Mutations in an antibody Fv against a TusD homolog

The target is the sulfurtransferase TusD homolog from Pseudomonas aeruginosa.

Target sequence: MKFAIALFDPPHSPAARRALRFSEAALAGGHEIVRLFFYQDGVHSASANVVSGQDEFDLPAAWRELVERNGLDAVVCIAAALRRGVLNAEEAERYGRPGANLGAPWELSGLGQLHEAAQSADRLVCFGGDR

Starting heavy and light chains, each numbered sequentially: VH: QVQLVQSGAEVKKPGASVKVSCKASGYTFKNTLVNWMRQAPGQGLEWMGWIAISSGRPTYADKFQGRVTFTLDTSISTAYMELSRLRSDDTAVYYCARVKKNSIGLKYWGQGTLVTVSS VL: DVVMTQSPLSLPVTLGQPASISCRSSQSLLSFLGLTKLHWYLQKPGQSPQLLIYLASRRASGVPDRFSGSGSGTDFTLKISRVEAEDVGVYYCMQELSTPLTFGQGTKLEIK

This is the structural model for those sequences.
């Protein structure tokens, strides 16, 4: 089965944990993740500046590991990211900001990437975003 | 179909360096790791480390830290492994390997590159 | 470093008979999220390794169903229900739980 997965809630949220667990279980079950998409507060899961507590499972690191070890297509919504201060090097320079906090493997792109993924997937599974 | 094609066999003297290339053809996955392994004659497989294609950030096994360098040239879909200060016990077949997109485990392996270090 | 120990190191088998290979890790290979990070590879003579089993028990695409994997924690087994001539080679277990990634010593399967 082909999944598109969207995360709308911040790092260390219950929804982020559920999204990660679902994603790992889908791959372990032999399913395909056609796109991982971070939107709204979910964009913070891709920020290099999120610090996890000493006794806390490092969800941002786990997301990056999932993407890199399994060759996933991972997209962060550019409009949601810029509004929340999540920028790659190109955008940081463009807007004259002190530094970037987003890099590979994360790609900034628009909502069209989510729409395309939803059309090509068998299921779109969304986590968070209920407010 | 993804194929990993490595550079040809090399003969080196102790103290020299060697640089092995690993070129991907077919579909190229941006968000995966290129793993490097070696296998001495008659011996088992040994992991040397990996490099993330998207970031260019390497991770080296401690045994090779300070002697090995992984690099990328993304314009030609090629990864490189350079091993310096070669010793005779570096004689081995060197492999690159990658996962298949949306998969677990190293599905794609290069054909191997024999590096012989002789005095 | 996680040490992987295979047994036996040499395995002569009669065609059509079953074969079994053991792999032990020096620590549990169970990830935080409940996945067993253990894989099996076959290196046929003169060839690069090929993936057989991932996550202890799942066959890679194109791998015949006569190959099966089992185990959890620190003890793992690869079984071949009926050995065929094409199964000759060296079998490696590998852990992917933590860096450095480590392999077992290999089990050489030969037809007797």
């Amino acid at each position: 089965m082909k999944f598109a997965i969207a995360l709308f809630d911040p790092p260390h949220s219950p929804a982020a944990r559920r999204a990660l667990r679902f994603s790992e279980a889908a791959l372990a079950g032999g399913h395909e993740i056609v796109r991982l998409f971070f939107y709204q507060d979910g964009v913070h899961s891709a920020s290099a500046n999120v610090v996890s507590g000493q006794d806390e499972f490092d969800l941002p690191a786990a997301w990056r590991e999932l993407v890199e070890r399994n060759g996933l297509d991972a997209v962060v919504c550019i409009a949601a990211a810029l509004r929340r201060g999540v920028l790659n090097a190109e955008e940081a320079e463009r807007y004259g900001r002190p530094g970037a906090n987003l890099g590979a493997p994360w790609e900034l792109s628009g909502l069209g990437q989510l729409h395309e993924a939803a059309q090509s997937a068998d299921r779109l599974v969304c986590f968070g975003g209920d407010r | 179909q993804v194929q990993l094609v490595q550079s040809g066999a090399e003969v080196k003297k102790p103290g020299a360096s060697v640089k092995v290339s690993c070129k991907a053809s077919g579909y190229t996955f941006k968000n995966t790791l290129v793993n490097w392994m070696r296998q001495a004659p008659g011996q088992g497989l040994e992991w040397m480390g990996w490099i993330a294609i998207s970031s260019g950030r390497p991770t080296y096994a401690d045994k090779f830290q300070g002697r090995v360098t992984f690099t990328l040239d993304t314009s030609i879909s090629t990864a490189y492994m350079e091993l310096s200060r070669l010793r005779s016990d570096d004689t081995a077949v060197y492999y690159c390997a990658r996962v298949k997109k949306n998969s677990i485990g190293l599905k794609y392996w290069g054909q191997g590159t024999l590096v012989t270090v002789s005095s | 470093d996680v040490v992987m120990t295979q047994s036996p190191l040499s395995l002569p088998v009669t065609l059509g008979q079953p074969a079994s290979i053991s792999c032990r890790s020096s620590q549990s290979l169970l990830s935080f999220l409940g996945l067993t990070k253990l894989h099996w590879y076959l290196q046929k003579p003169g060839q690069s390794p090929q993936l057989l089993i991932y996550l202890a028990s799942r066959r890679a695409s194109g791998v015949p169903d006569r190959f099966s994997g089992s185990g959890s924690g620190t003890d793992f087994t690869l079984k071949i229900s009926r050995v065929e001539a094409e199964d000759v080679g060296v079998y490696y277990c590998m852990q992917e739980l933590s860096t450095p990634l480590t392999f077992g010593q290999g089990t050489k399967l030969e037809i007797k």

All structures and binding changes described here are computed predictions, not laboratory measurements.

In which direction does light K37Y, in CDR-L1, shift affinity for the target?

Result: Downward; predicted affinity drops, and the starting sequence remains the working design. Light Lys37 lies near the similarly charged target Arg69. Tyrosine removes that pairing and rests against target Glu24, forming a hydrogen bond. Elsewhere, heavy Phe29 gains packing while heavy Ser54 loses touch with target Pro105. These mostly attractive changes do not explain the drop.

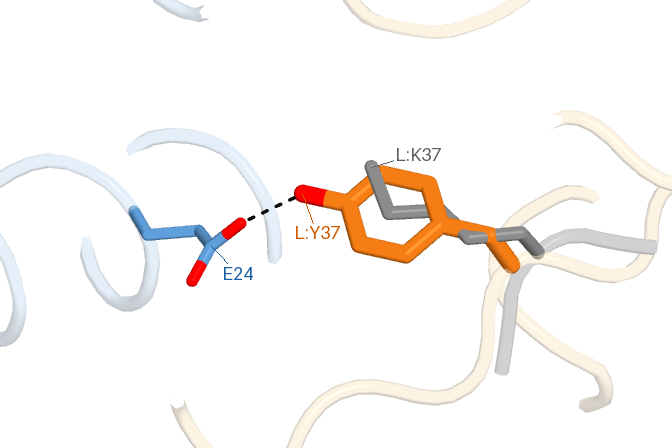
Light K37Y is shown beside target Glu24, with the old side chain gray, the new one orange and target residues blue. The close-ups each come from a single predicted structure, whose polar contacts are dashed; the discussion ignores those that don't recur across predictions.

Would heavy T32V, in CDR-H1, hurt how this binder sticks to the target?

Result: No, it is predicted to have no real effect, and it is not kept. Threonine and valine have similar shapes, and each only grazes target Glu68 and Gly71. The threonine hydroxyl therefore seems to contribute little.

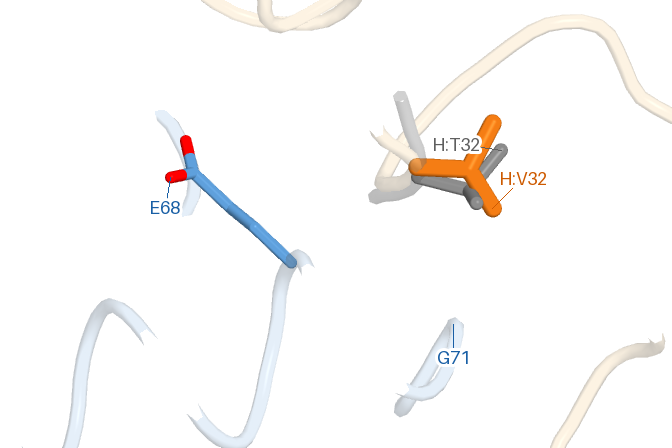
Heavy T32V is shown with target Glu68 and Gly71.

What does heavy K101R, in CDR-H3, do to complex formation?

Result: It is predicted to leave complex formation about the same, so lysine stays. Heavy Lys101 brushes target Asn70 and Gly71, whereas arginine makes a salt bridge with target Asp73. Meanwhile light Leu33 loses its packing against target Arg21 and Glu24, which may offset the new bridge.

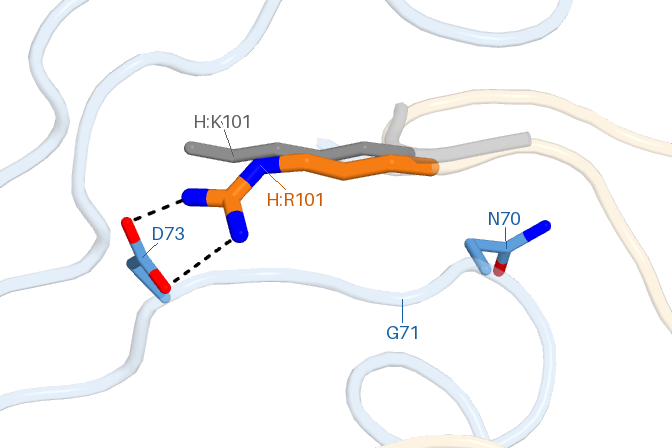
Heavy K101R is shown with target Asn70, Gly71 and Asp73.

Does heavy K101H make the antibody bind the target better?

Result: No, predicted binding is far worse, and the mutation is dropped. Lysine's contact with target Asn70 and Gly71 is faint, yet with histidine no reliable binding arrangement emerges. Histidine is shorter and mostly uncharged, so the contrast with arginine suggests that a long, positive side chain matters here.

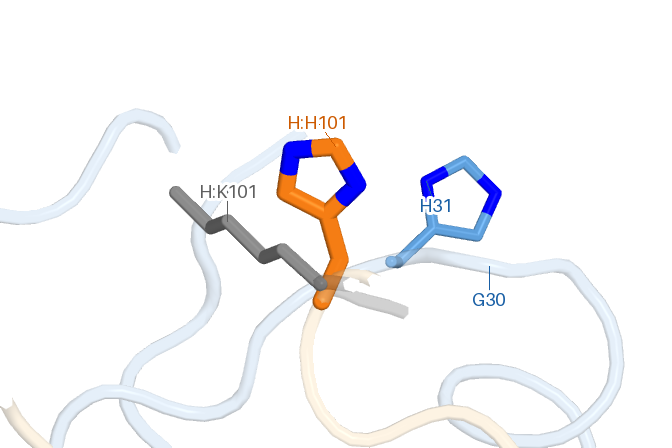
Heavy K101H is shown with target Gly30 and His31, the old binder overlaid on the new pose.

Is heavy N31S, in CDR-H1, a gain, a loss or neutral for binding?

Result: Probably a loss in predicted binding, so asparagine stays. Both residues hydrogen-bond to the backbone of target Leu72, and serine also sits against target Val67 and Gly71. Any cost may lie elsewhere, since heavy Asn102 loses its hydrogen bond to the backbone of target Ile33.

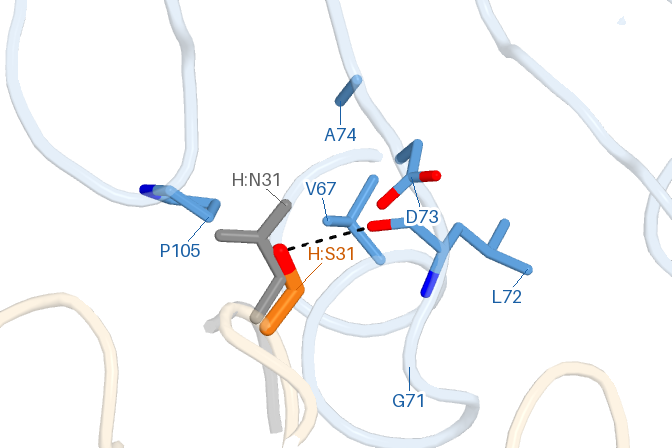
Heavy N31S is shown with target residues including Val67, Gly71 and Leu72.

Which way does heavy L33K, in CDR-H1, move affinity?

Result: Sharply downward in the prediction, and the working design is unchanged. Heavy Leu33 lies against target Glu68 and Arg69, while the lysine design cannot be placed with confidence. A positive charge beside target Arg69 is a plausible cause, though there are no dependable contacts to confirm it.

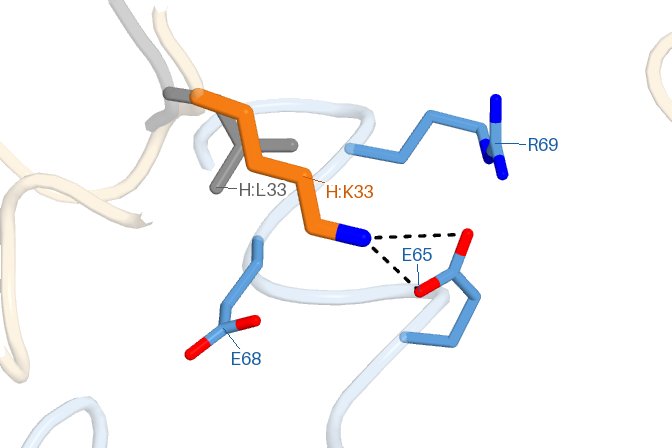
Heavy L33K is shown with target Glu65, Glu68 and Arg69.

Would heavy L33S weaken the binder's hold on the target?

Result: No, little change is expected, and leucine is retained. Serine trades leucine's packing on target Glu68 and Arg69 for a hydrogen bond between its own backbone and that of Glu68. Heavy Thr32 takes over contact with target Arg69 and Asn70 from heavy Val99. The loops appear able to adjust around a small, neutral residue.

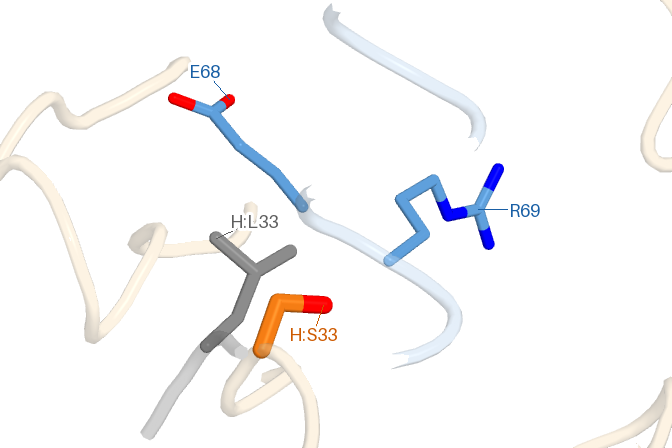
Heavy L33S is shown with target Glu68 and Arg69.

How does heavy L33E affect complex formation?

Result: Complex formation is predicted to be strongly disfavoured, and the mutation is discarded. Glutamate keeps leucine's contact with target Arg69 and adds a salt bridge to it, but no longer packs against target Glu68. Heavy Asn31 loses its bond to target Leu72, and heavy Val99 its packing. Serine incurs those same losses harmlessly, so the likelier problem, given the lysine result, is charge of either sign beside the target's adjacent acidic and basic residues.

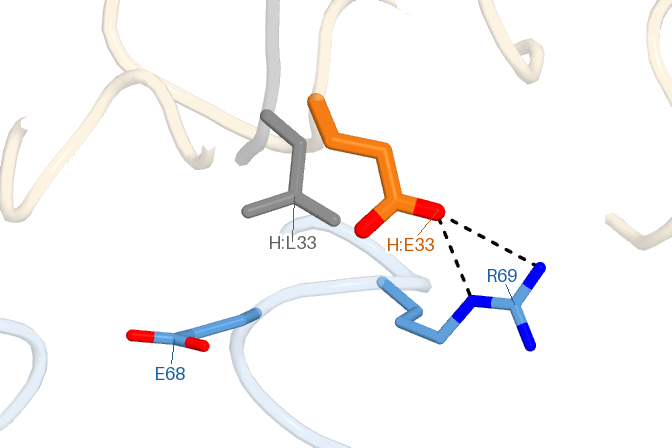
Heavy L33E is shown with target Glu68 and Arg69.

Does light L33F, in CDR-L1, improve binding?

Result: Yes, predicted binding goes up, and this becomes the working design. Leucine touches target Leu20, Arg21 and Glu24. Phenylalanine gives up Glu24, keeps Leu20 and Arg21, and extends to target Arg17 and Phe57. Its flat ring probably fits better across this patch of hydrophobic side chains and arginine stems.

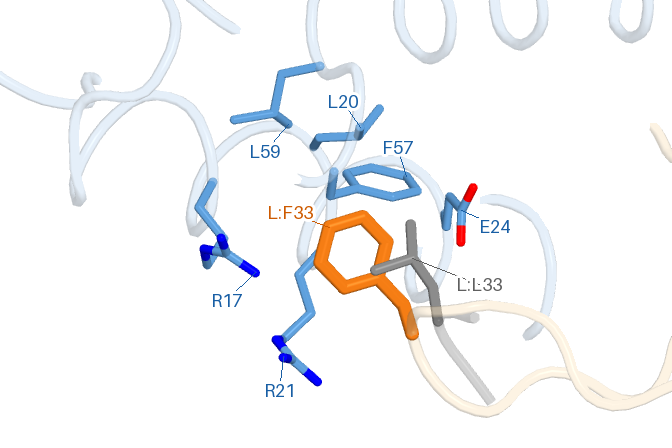
Light L33F is shown with target Arg17, Leu20, Arg21, Glu24, Phe57 and Leu59.

Should light F32Y, next door in CDR-L1, be labelled gain, loss or neutral?

Result: Neutral for predicted binding, and it is not adopted. Light Phe32 now leans on target Arg17 and Phe57. Tyrosine keeps the Phe57 contact and swaps packing on Arg17 for a hydrogen bond, apparently an even trade.

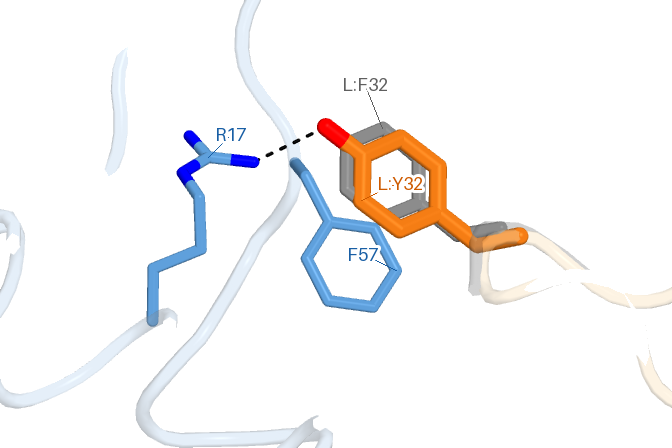
Light F32Y is shown with target Arg17 and Phe57.

In which direction does heavy V99E, in CDR-H3, shift affinity?

Result: Downward; computed affinity falls a long way, so valine stays. Heavy Val99 nestles against target Arg69 and Asn70, and the glutamate design yields no trustworthy pose. Stripping water from a carboxylate in this spot may cost more than the nearby arginine can repay.

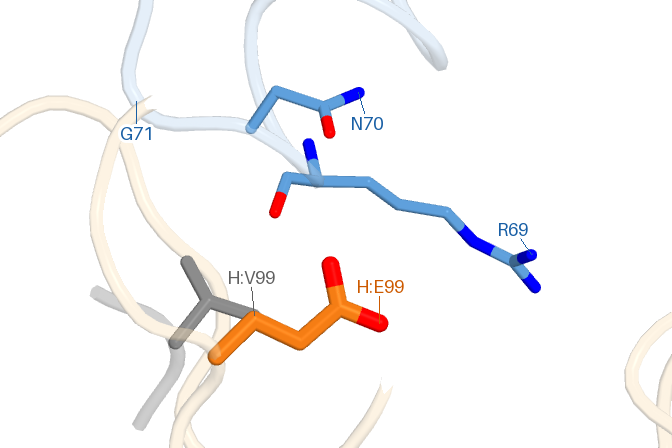
Heavy V99E is shown with target Arg69, Asn70 and Gly71.

Would heavy N102G, in CDR-H3, hurt binding?

Result: Yes, it is predicted to hurt, and it is set aside. Heavy Asn102 packs against target Glu32 and hydrogen-bonds to the backbones of target Ile33 and Asn70. Glycine preserves only the backbone-to-backbone bond with Asn70. The asparagine side chain probably anchors the loop, which glycine may also make more flexible.

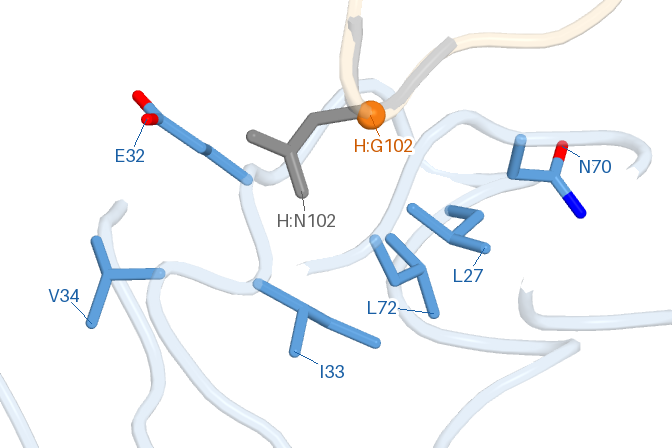
Heavy N102G is shown with target residues including Glu32, Ile33 and Asn70.

What is the effect of light F33W on complex formation?

Result: Complex formation is predicted to be disfavoured, so phenylalanine remains. Tryptophan keeps the contacts with target Arg17, Leu20, Arg21 and Phe57 and adds Glu24. However, heavy Trp50 parts from target Arg69, heavy Asn102 loses its bond to target Ile33, and light Arg58 stops packing against target Ala28. The larger ring may nudge the rest of the antibody out of position.

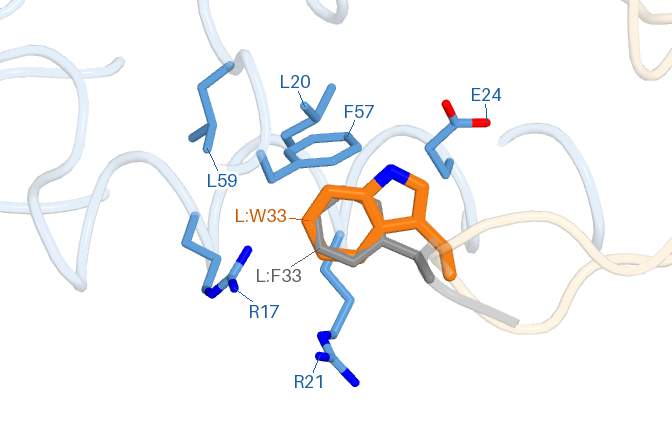
Light F33W is shown with target Arg17, Leu20, Arg21, Glu24, Phe57 and Leu59.

Does light L55Y, in CDR-L2, make the antibody bind better?

Result: No, modelled binding stays about the same, and leucine is kept. Either side chain rests on target Ala28, whose small methyl group presumably offers a ring little extra surface. Light Tyr54 also gains contact with that alanine, without evident benefit.

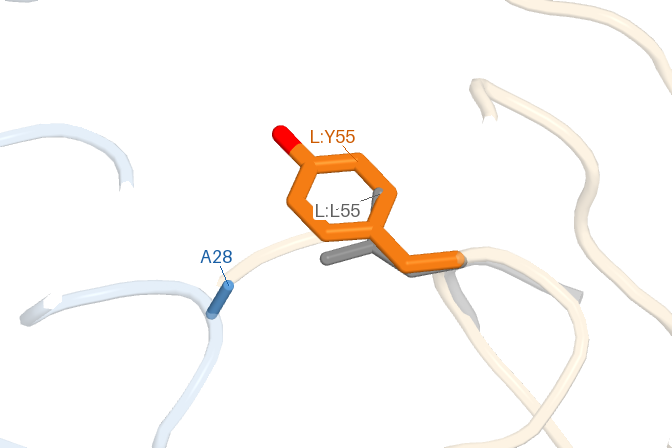
Light L55Y is shown with target Ala28.

Does light S98Q, in CDR-L3, count as a gain, a loss or neutral?

Result: A slight predicted gain, and it joins light L33F in the working design. Neither serine nor glutamine makes a consistent contact with the target, so the contacts leave this improvement unexplained.

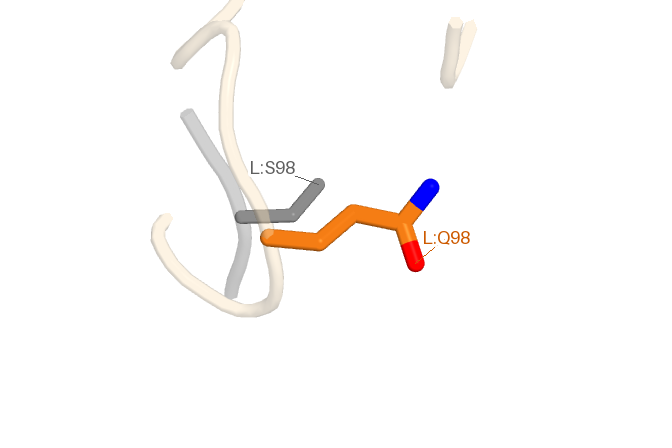
Light S98Q is shown with no target residue near enough to draw.

Which way does heavy K101Y shift affinity?

Result: Steeply downward, by prediction, and lysine stays. In the current working design, heavy Lys101 forms a salt bridge with target Asp73. Tyrosine instead lies against target Gly71, and although heavy Lys30 picks up a bridge to Asp73, that does not rescue the design. As with histidine, the likely lesson is that a ring cannot replace a flexible, positive side chain here.

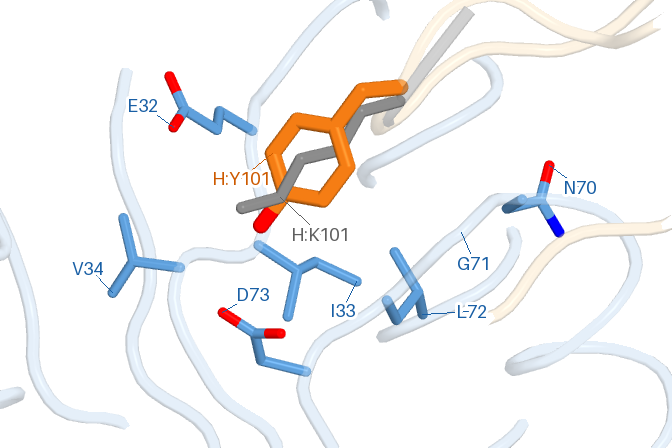
Heavy K101Y is shown with target residues including Asn70, Gly71 and Asp73.

Would light F32Y hurt binding now that light Gln98 is in place?

Result: Yes, it is predicted to hurt slightly, and it is left out. This time tyrosine retains phenylalanine's packing on target Arg17 and Phe57 and adds a hydrogen bond to Arg17, while heavy Lys30 gains salt bridges. The contacts do not account for the dip, but in neither background does the hydroxyl appear to help.

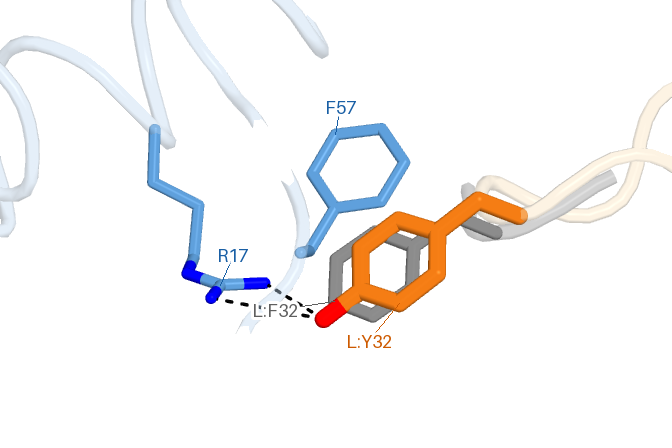
Light F32Y is shown in this design with target Arg17 and Phe57.

What does light F32E do to complex formation?

Result: Complex formation is predicted to be slightly favoured, and the mutation enters the working design. Like phenylalanine, glutamate packs against target Arg17 and Phe57, and it adds a salt bridge with Arg17. A ring seems unnecessary here, and a full negative charge may suit the arginine better than tyrosine's neutral hydroxyl does.

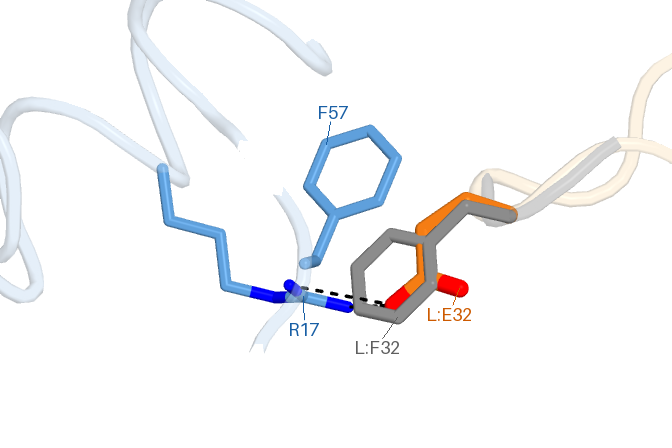
Light F32E is shown with target Arg17 and Phe57.

Does heavy W50D, in CDR-H2, strengthen binding?

Result: No, predicted binding is about unchanged, and tryptophan stays. Heavy Trp50 lies against target Arg69, which the short aspartate hardly reaches, forming no salt bridge. Heavy Val99 also loses contact with that arginine. New packing of heavy Arg57 on target Arg64 and heavy Asn102 on target Ile33 may compensate.

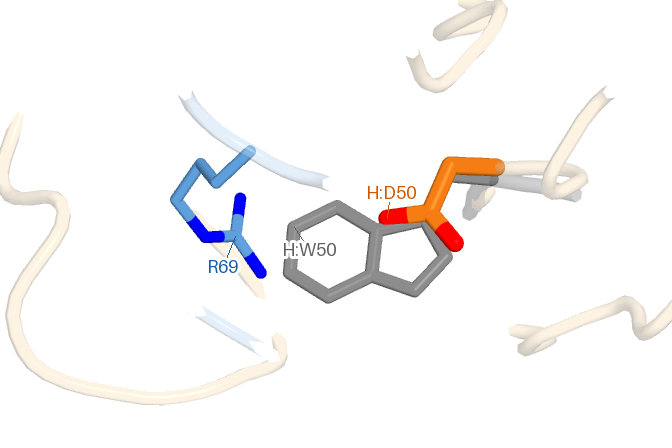
Heavy W50D is shown with target Arg69.

Which design is best overall?

It is the one carrying light F32E, L33F and S98Q, with the heavy chain unchanged. It is predicted to bind far better than the start, and its interface is modelled with confidence.

Final sequences: VH: QVQLVQSGAEVKKPGASVKVSCKASGYTFKNTLVNWMRQAPGQGLEWMGWIAISSGRPTYADKFQGRVTFTLDTSISTAYMELSRLRSDDTAVYYCARVKKNSIGLKYWGQGTLVTVSS VL: DVVMTQSPLSLPVTLGQPASISCRSSQSLLSEFGLTKLHWYLQKPGQSPQLLIYLASRRASGVPDRFSGSGSGTDFTLKISRVEAEDVGVYYCMQELQTPLTFGQGTKLEIK

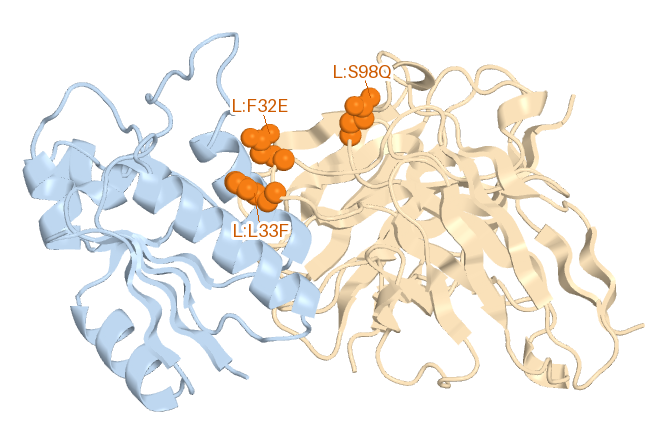
The whole final complex is shown with the target pale blue, the binder pale orange and the side chains of light F32E, L33F and S98Q as orange spheres.

What does this target want from a binder?

On the light chain, the predictions favour phenylalanine at position 33, covering target Arg17, Leu20, Arg21 and Phe57; both the smaller leucine and the larger tryptophan fare worse. They slightly prefer glutamate at light 32, paired with target Arg17, and glutamine at light 98, for no visible reason. Light Leu35, Leu55 and Arg58 gather around target Ala28, and light Glu96 forms a salt bridge with target Arg69.

On the heavy chain, they favour uncharged residues against target Glu68 to Asn70: leucine or serine at position 33 and valine at 99. They also favour asparagine at heavy 102, and probably at heavy 31, for hydrogen bonds to the target backbone, along with lysine or arginine at heavy 101 near target Asp73. Heavy 32, heavy 50 and light 55 tolerate the replacements tried.

The predictions argue against charge at heavy 33, glutamate at heavy 99, rings at heavy 101, glycine at heavy 102 and tyrosine at light 37. A new salt bridge or hydrogen bond is not enough by itself: the mutations predicted to help are ones that also leave the contacts elsewhere in the interface intact.